# Design review: a nanobody against a Halorubellus MTH865 family protein

The target is an MTH865 family protein from Halorubellus, possibly a single domain of it.

Target sequence: MPEDATKWSSVERDREAAERAVRQRLAVVLADVAFPVEDQLAVAAAVDAPHSQRVTVGDRRFTAMELAVRLEPYQDFPYESLDALVDDVVAGLREEELL

Starting nanobody, numbered sequentially like the target: EVQLVESGGGLVQAGDSLRLSCTASGRTSLIKFVAWFRQAPGKEREFVSVIYLKNGLTDYADSVRGRFSISADSAKNTVYLQMNSLKPEDTAVYYCAVIYSTRDVRLADEDSYNHWGQGTQVTVSS

Folding the sequences together gives this model.
């Protein structure tokens, strides 16, 4: 029981840390998005291309386009704020078992 | 099934432009992504560009970003690659390829692609 609880706490801490890292990265990558944002093309147009084109999620690396396509079913445009957009990105990552 | 025919290749000088076309026929409603790859003599086939037909998202290899532009004309079932400021290192056979699925795709990985055209030669002389 204590040993099992300790392992569970460590896994949950790792997932929480991974989510915080993804949220921090998205705040940087999406910093120039103007809200309300109408669709994925508008998001893509605002993203700084050279160093924000690749995103690491856990131990997997994605291009921005690969993530956008994979996460499209979990998004509901338009978004009025960065927080609303990022919440749906994180929810989609969890549904795809990437977090 | 799906057939893909590339056209527009040729011999040009460094600095010139060319536009390649990839025209699809058959069961074209299956197609979700169209990409261009190229293979220079003695080299591995490499990713050039991709377009997601649903919403027009695009991506490019770093070596062509800013010089090449991919676009689609859904009425003609055709995807274009506009190649500007061509360099001798762009000399290759250019292939279009398609993916039928949006799940778990690696868009720069040739193994993700379900069907390929036969290629068109682009030669850029110095």
């Amino acid at each position: 029981m204590p040993e099992d609880a300790t392992k569970w706490s460590s896994v949950e801490r790792d997932r929480e840390a991974a989510e915080r890292a993804v949220r921090q990265r998205l705040a940087v990558v999406l910093a120039d998005v103007a809200f309300p944002v109408e669709d994925q093309l508008a998001v893509a147009a605002a993203v700084d291309a050279p160093h924000s084109q690749r995103v690491t999620v856990g131990d997997r690396r994605f291009t921005a386009m690969e993530l956008a396509v994979r996460l499209e079913p979990y998004q509901d445009f338009p978004y009025e704020s960065l927080d609303a957009l990022v919440d749906d990105v994180v929810a989609g990552l969890r549904e795809e078992e990437l977090l | 099934e799906v057939q893909l025919v590339e056209s527009g290749g040729g011999l040009v000088q460094a600095g010139d432009s060319l536009r390649l076309s990839c025209t699809a026929s058959g069961r074209t409603s299956l197609i979700k992504f169209v990409a261009w790859f190229r293979q220079a003599p003695g080299k591995e086939r490499e990713f050039v560009s991709v377009i997601y037909l649903k919403n027009g998202l695009t991506d490019y290899a770093d070596s062509v970003r800013g010089r090449f532009s991919i676009s689609a004309d859904s009425a003609k079932n055709t995807v274009y690659l506009q190649m500007n400021s061509l360099k001798p290192e762009d000399t290759a056979v250019y292939y279009c390829a398609v993916i039928y699925s949006t799940r778990d795709v690696r868009l720069a990985d040739e193994d993700s692609y379900n069907h390929w055209g036969q290629g068109t030669q682009v030669t850029v002389s110095s």

Every structure and outcome here comes from computational prediction, with nothing measured in an assay.

## 1. Positions 55 and 106

The first candidate changes the binder's N to Q at position 55 and R to E at 106. N55, in CDR2, hydrogen-bonds to target Q40. R106, in CDR3, bonds to the backbone of target R61 but lies near the like-charged R60.

The prediction is that binding goes down, so the starting design stays. The complex cannot be placed reliably, and either lost hydrogen bond could be responsible.

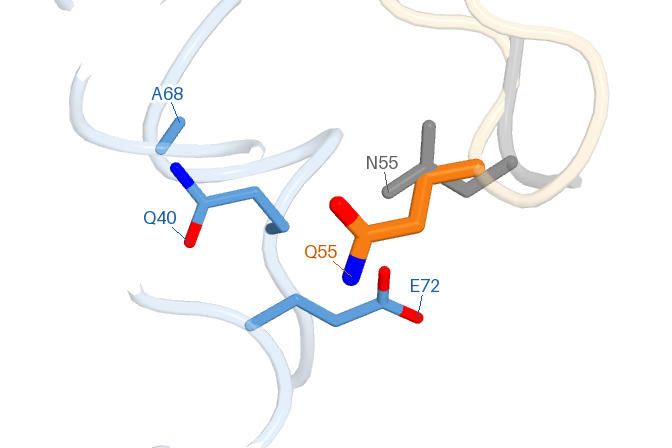
N to Q at position 55 beside target Q40, A68 and E72, with the old side chain gray, the new one orange and target residues blue. Dashes in these pictures mark polar contacts in a single prediction; the discussion ignores those that don't recur across predictions.

## 2. Positions 52 and 101

The mutations are Y to K at position 52 and S to D at 101. Y52 rests against target V69 and hydrogen-bonds to E72, while S101 has no lasting contact.

Our model estimates that the pair greatly diminishes binding, and it is dropped. No dependable pose emerges. Lysine could complement E72's charge, but probably replaces the ring's contact with V69 poorly.

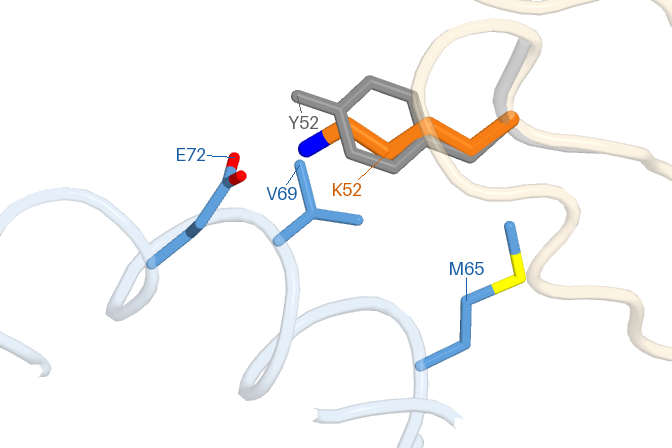
Y to K at position 52, overlaid on the earlier pose, with target M65, V69 and E72.

## 3. Positions 56, 58, 59 and 108

This candidate makes G to W at position 56, T to V at 58, D to T at 59 and A to K at 108. D59 lies against target M65. G56, T58 and A108 only graze target L41, M65 and E66, respectively.

The predicted bond with the target is far weaker than in the starting design, which stays. With the binding mode uncertain, no single mutation can be blamed.

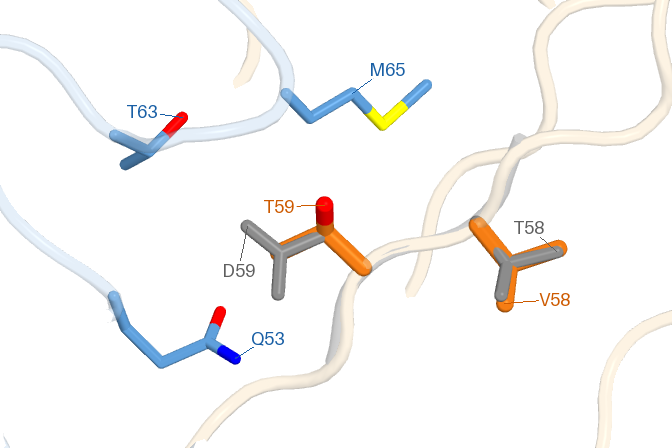
D to T at position 59 and T to V at 58, overlaid on the earlier pose, with target Q53, T63 and M65.

## 4. Positions 55, 58, 59 and 104

Here the mutations are N to M at position 55, T to F at 58, D to Q at 59 and D to Y at 104. N55 bonds to target Q40, T58 and D59 adjoin target M65, and D104 forms salt bridges with target R60 and R70.

Once these are introduced, the nanobody is expected to bind much more weakly, and they are discarded. Its placement is unresolved. Removing the acid that serves two arginines is one plausible cause.

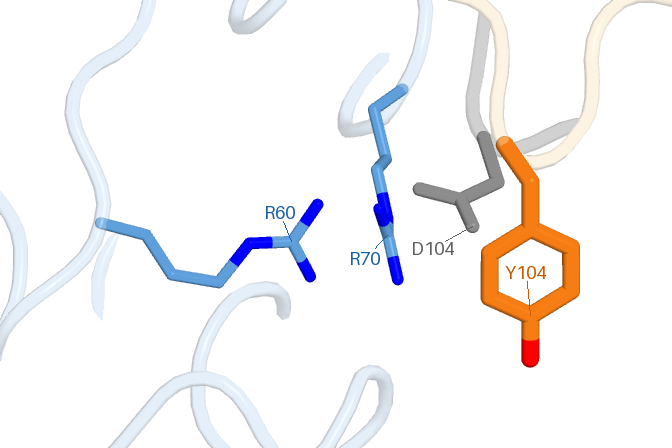
D to Y at position 104, overlaid on the earlier pose, with target R60 and R70.

## 5. Positions 58 and 107

The candidate has T to V at position 58 and L to F at 107. T58 brushes target M65. L107 sits against target M65 and E66, and its backbone hydrogen-bonds to E66.

The modelled grip tightens, making this the best design so far, and both mutations carry forward. V58 and F107 keep their predecessors' contacts, and binder Y52 now also leans on target E72. The larger ring may cover the helix surface more fully, though neither mutation is tested alone.

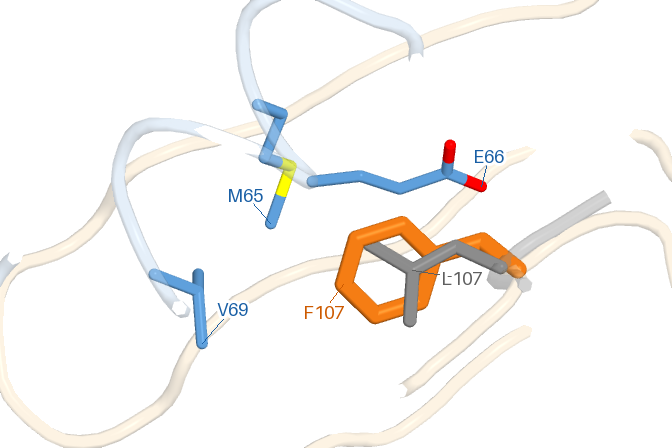
L to F at position 107, with target M65, E66 and V69.

## 6. Positions 51, 57, 59 and 104

The mutations are I to L at position 51, L to D at 57, D to E at 59 and D to F at 104. I51 skims target M65, and D59 rests on it. L57 nestles among target Q40, L41 and M65, while D104 pairs with R70.

Predicted binding is sharply down, and candidate 5 stays. No trustworthy pose is found. A charge in a largely nonpolar patch and a lost salt bridge are both likely liabilities.

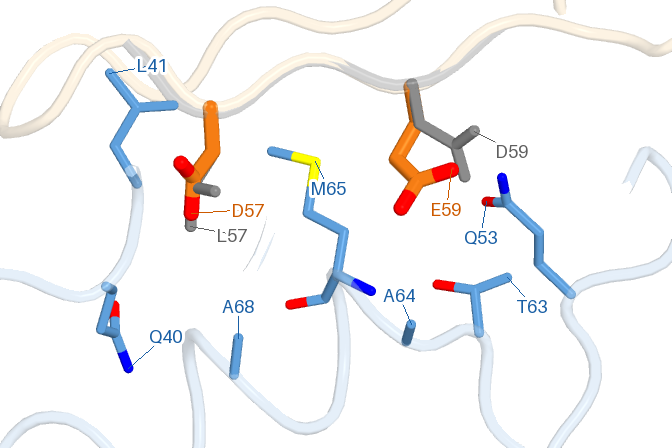
L to D at position 57 and D to E at 59, overlaid on the earlier pose, with nearby target residues including Q40, L41 and M65.

## 7. Positions 50, 57, 105 and 106

This candidate makes V to F at position 50, L to Q at 57, V to K at 105 and R to S at 106. V50 and L57 both meet target M65, and V105 grazes target E66 and V69. R106 now touches target F62 and forms a salt bridge with E66, besides its earlier contacts.

Our model estimates a large loss of binding, so none is kept. The pose is uncertain, but crowding at 50 or polarity at 57 could disturb the packing around M65.

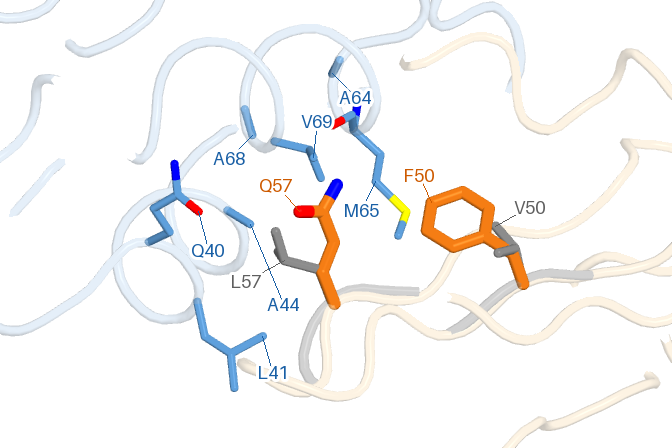
L to Q at position 57 and V to F at 50, overlaid on the earlier pose, with target residues including L41, M65 and V69.

## 8. Positions 33, 51, 57 and 58

The mutations are F to L at position 33, I to F at 51, L to Q at 57 and V to I at 58. F33, in CDR1, covers target M65 and V69. L57 contacts target Q40, L41 and M65, while I51 and V58 only just reach M65.

This variant's computed bond is far weaker than that of the best design so far, and it is set aside without a settled pose. Three candidates with a polar residue at 57 have now fared badly, suggesting a nonpolar preference, although each carries other mutations.

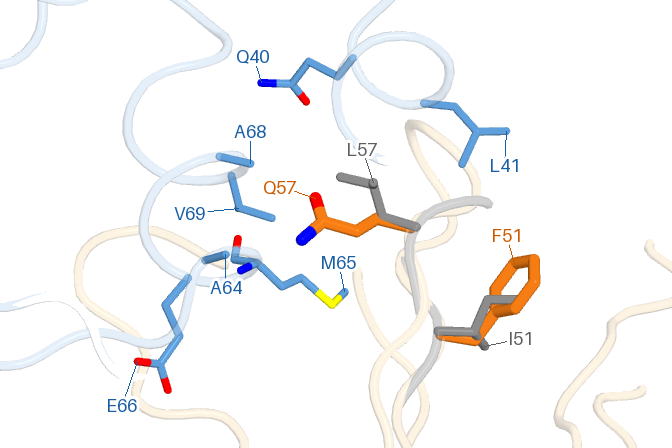
L to Q at position 57 and I to F at 51, overlaid on the earlier pose, with target residues including Q40, L41 and M65.

## 9. Positions 56 and 106

Here G goes to Y at position 56 and R to T at 106. G56 grazes target L41, and R106 contacts target R61, F62 and E66, close to R60.

With these introduced, predicted binding is neither tighter nor weaker, and candidate 5 stays. Y56 still only grazes L41, and T106 keeps just a light touch on E66. The arginine looks dispensable, perhaps because repulsion from R60 offsets its favorable contacts.

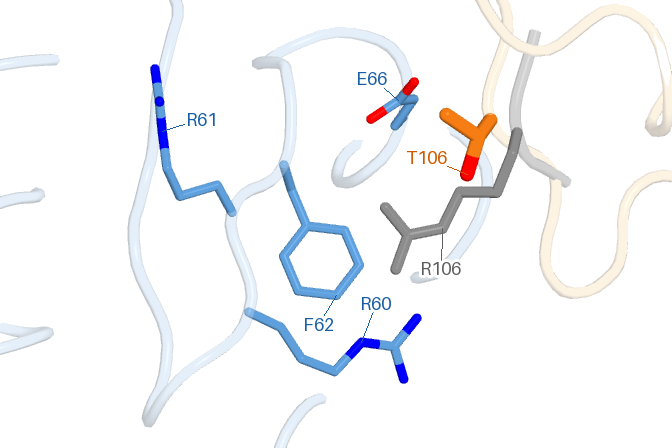
R to T at position 106, with target R60, R61, F62 and E66.

## 10. Positions 57 and 106

The candidate has L to I at position 57 and R to S at 106. L57 sits among target Q40, L41 and M65, and R106 reaches target R61, F62 and E66.

The modelled grip neither tightens nor loosens, so neither mutation is kept. I57 trades Q40 for target A44 while holding L41 and M65, and S106 just brushes E66. Isoleucine apparently preserves the nonpolar fit, and S106 alone is unlikely to explain candidate 7.

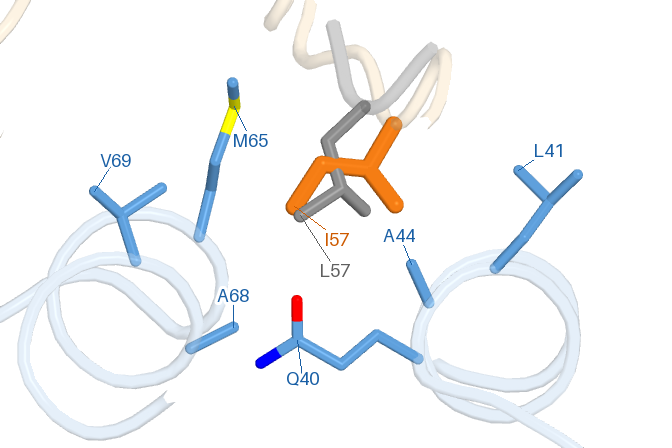
L to I at position 57, with target Q40, L41, A44, M65, A68 and V69.

## 11. Positions 57 and 104

The mutations are L to F at position 57 and D to G at 104. L57 fills the patch at target Q40, L41 and M65, and D104 pairs with target R70.

The call is a steep drop in predicted binding, and the pair is discarded. No reliable complex is modelled. The ring may be too bulky, or the missing salt bridge may be enough to account for the drop.

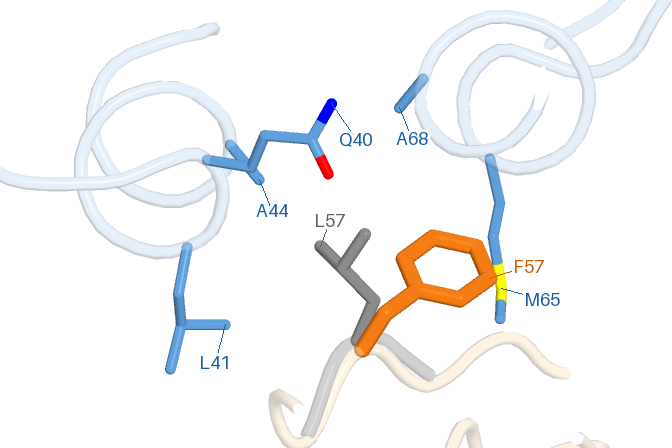
L to F at position 57, overlaid on the earlier pose, with target Q40, L41, A44, M65 and A68.

## 12. Positions 33 and 106

This candidate makes F to H at position 33 and R to F at 106. F33 lies over target M65 and V69, and R106 contacts target R61, F62 and E66.

Our model estimates much diminished binding, leaving candidate 5 in place. The pose is undetermined. Since 106 can spare its arginine, a polar histidine against M65 and V69 or a poorly fitting ring at 106 is the likelier trouble.

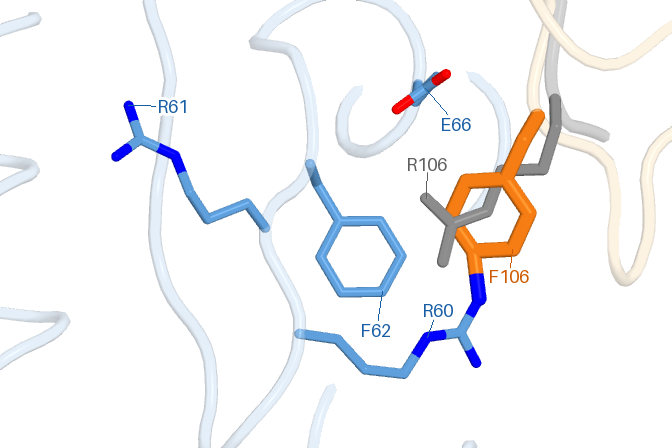
R to F at position 106, with target R60, R61, F62 and E66.

## 13. Positions 52 and 104

The mutations are Y to V at position 52 and D to E at 104. Y52 spans target V69 and E72, hydrogen-bonding to the latter, and D104 pairs with target R70.

The predicted bond is far weaker than in the best design so far, so both are dropped. No convincing pose appears. Valine lacks tyrosine's reach and hydroxyl, while glutamate keeps the charge but may misplace it.

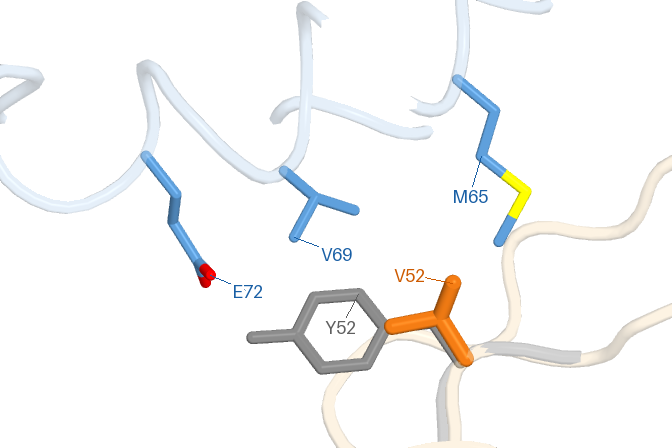
Y to V at position 52, overlaid on the earlier pose, with target M65, V69 and E72.

## 14. Positions 57 and 103

Here L goes to I at position 57 and R to I at 103. L57 contacts target Q40, L41 and M65. R103 forms a salt bridge with target E96, despite lying near target R70.

Once both are introduced, the nanobody becomes a much weaker binder in the model, and candidate 5 stays. I57 meets L41, A44 and M65, as in candidate 10, while I103 makes no stable contact. Because I57 is tolerated there, losing R103, and perhaps its bridge, is the more likely cause.

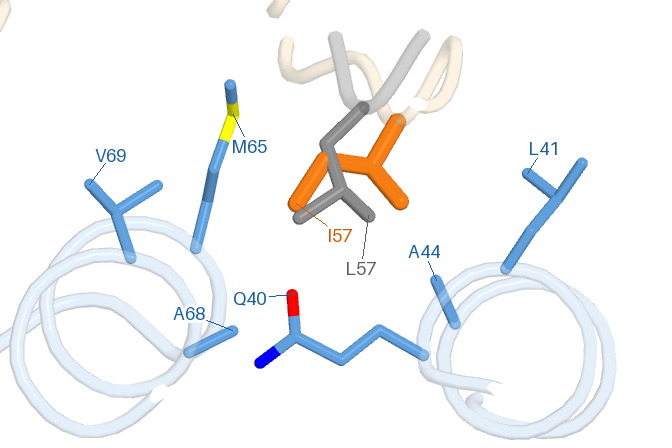
L to I at position 57, with target Q40, L41, A44, M65, A68 and V69.

## 15. Positions 33, 58, 101 and 106

The candidate has F to L at position 33, V to T at 58, S to N at 101 and R to Q at 106. F33 covers target M65 and V69, V58 grazes M65, and S101 has no regular partner. R106 contacts target R61, F62 and E66, near R60.

The predicted grip tightens, and all four carry forward in the new best design so far. L33, T58 and Q106 touch the target only lightly, and N101 stays free. Elsewhere, binder F47 and D59 now rest against target H51, with D59 also hydrogen-bonding to it. Smaller side chains may let the binder settle toward that loop, but no one mutation can take the credit.

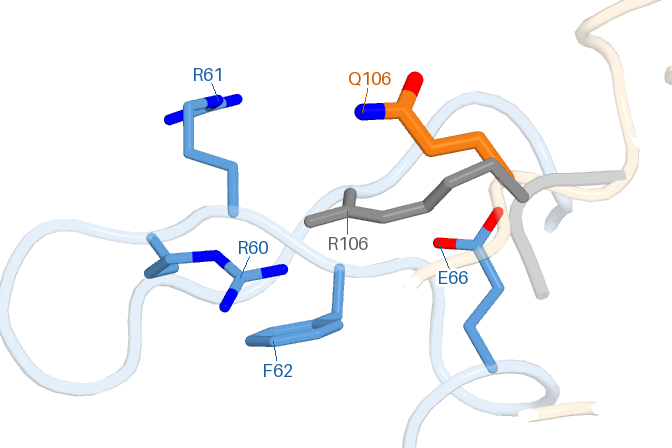
R to Q at position 106, with target R60, R61, F62 and E66.

## 16. Positions 33, 107, 108 and 114

The mutations are L to Y at position 33, F to L at 107, A to S at 108 and N to S at 114. L33 brushes target M65 and V69, while F107 lies across M65, E66 and V69. A108 grazes target H51, and N114 has no consistent contact.

Predicted binding is far down, and candidate 15 stays. The pose is unclear. Leucine at 107 serves in the starting design, but may cover too little of the helix here.

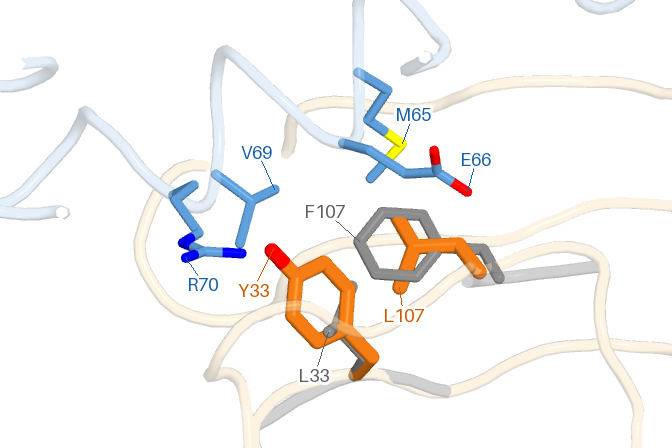
F to L at position 107 and L to Y at 33, overlaid on the earlier pose, with target M65, E66, V69 and R70.

## 17. Positions 33, 52, 55 and 107

This candidate makes L to I at position 33, Y to F at 52, N to R at 55 and F to M at 107. L33 and F107 adjoin target M65 and V69. Hydrogen bonds link Y52 to target E72, N55 to Q40, and the backbone of F107 to E66.

Our model estimates greatly diminished binding, so the set is dropped. I33 grazes only V69, F52 and M107 keep their packing, and R55 forms a salt bridge with E72, but all three hydrogen bonds disappear. In the binder's framework, D62 loses its bonds to target H51 and S52, and R65 loses its bridge to target D48 while coming to rest on H51. The new contacts apparently cannot replace this polar network.

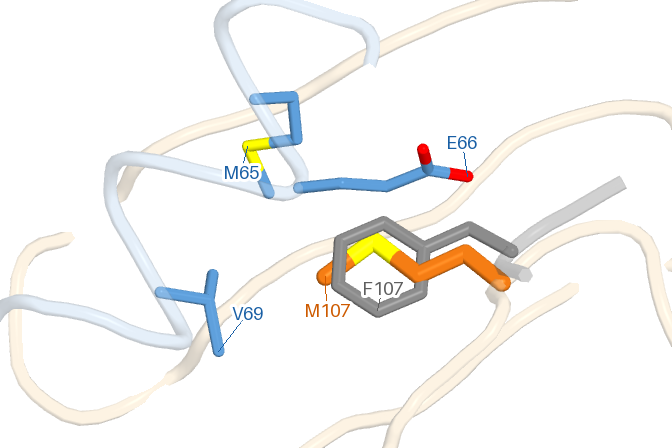
F to M at position 107, with target M65, E66 and V69.

## 18. Positions 59 and 107

The mutations are D to N at position 59 and F to L at 107. D59 touches target M65 and H51, hydrogen-bonding to the histidine. F107 spans target M65, E66 and V69.

The computed bond is far weaker than in the best design so far, and neither is kept. No firm pose results. L107 recurs from candidate 16, which supports a preference for the ring, though neutralizing D59 could also weaken the link to H51.

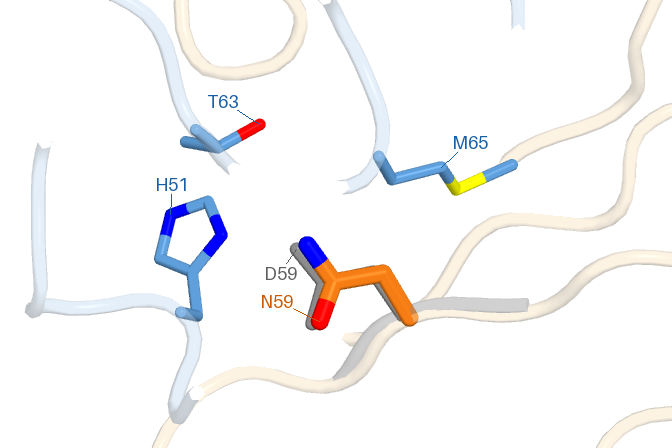
D to N at position 59, overlaid on the earlier pose, with target H51, T63 and M65.

## What the predictions favor

Candidate 15 is the best overall, with a confidently modelled interface and far stronger predicted binding than the start. Its net mutations are F to L at position 33, S to N at 101, R to Q at 106 and L to F at 107.

Final sequence: EVQLVESGGGLVQAGDSLRLSCTASGRTSLIKLVAWFRQAPGKEREFVSVIYLKNGLTDYADSVRGRFSISADSAKNTVYLQMNSLKPEDTAVYYCAVIYNTRDVQFADEDSYNHWGQGTQVTVSS

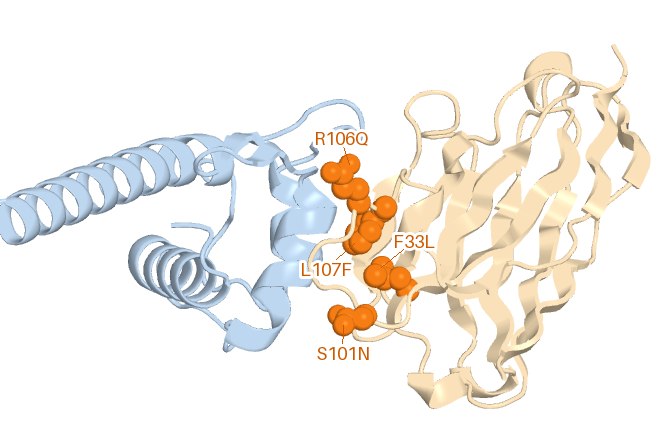
The final complex, with the target pale blue, the binder pale orange and side chains that differ from the start as orange spheres.

The predictions favor nonpolar cover over the target's helical surface around L41, M65 and V69. The binder supplies it with V50, the rings of Y52 and F107, and leucine or isoleucine at 57.

Around that patch, they favor matched polar partners. Binder Y52 and K54 engage target E72, N55 bonds to Q40, and D104 bridges R60 and R70. Binder F47, D59, D62 and R65 hold the target loop from D48 to S52. R103 also appears worth keeping, although its bridge to target E96 is not seen in the final model. Position 106 accepts a neutral polar residue such as serine, threonine or glutamine.

The predictions argue against polar residues at 57, smaller side chains at 107, and replacing Y52, N55, D59 or D104. Every candidate tests several mutations at once, so these warnings describe recurring patterns and do not isolate any one residue.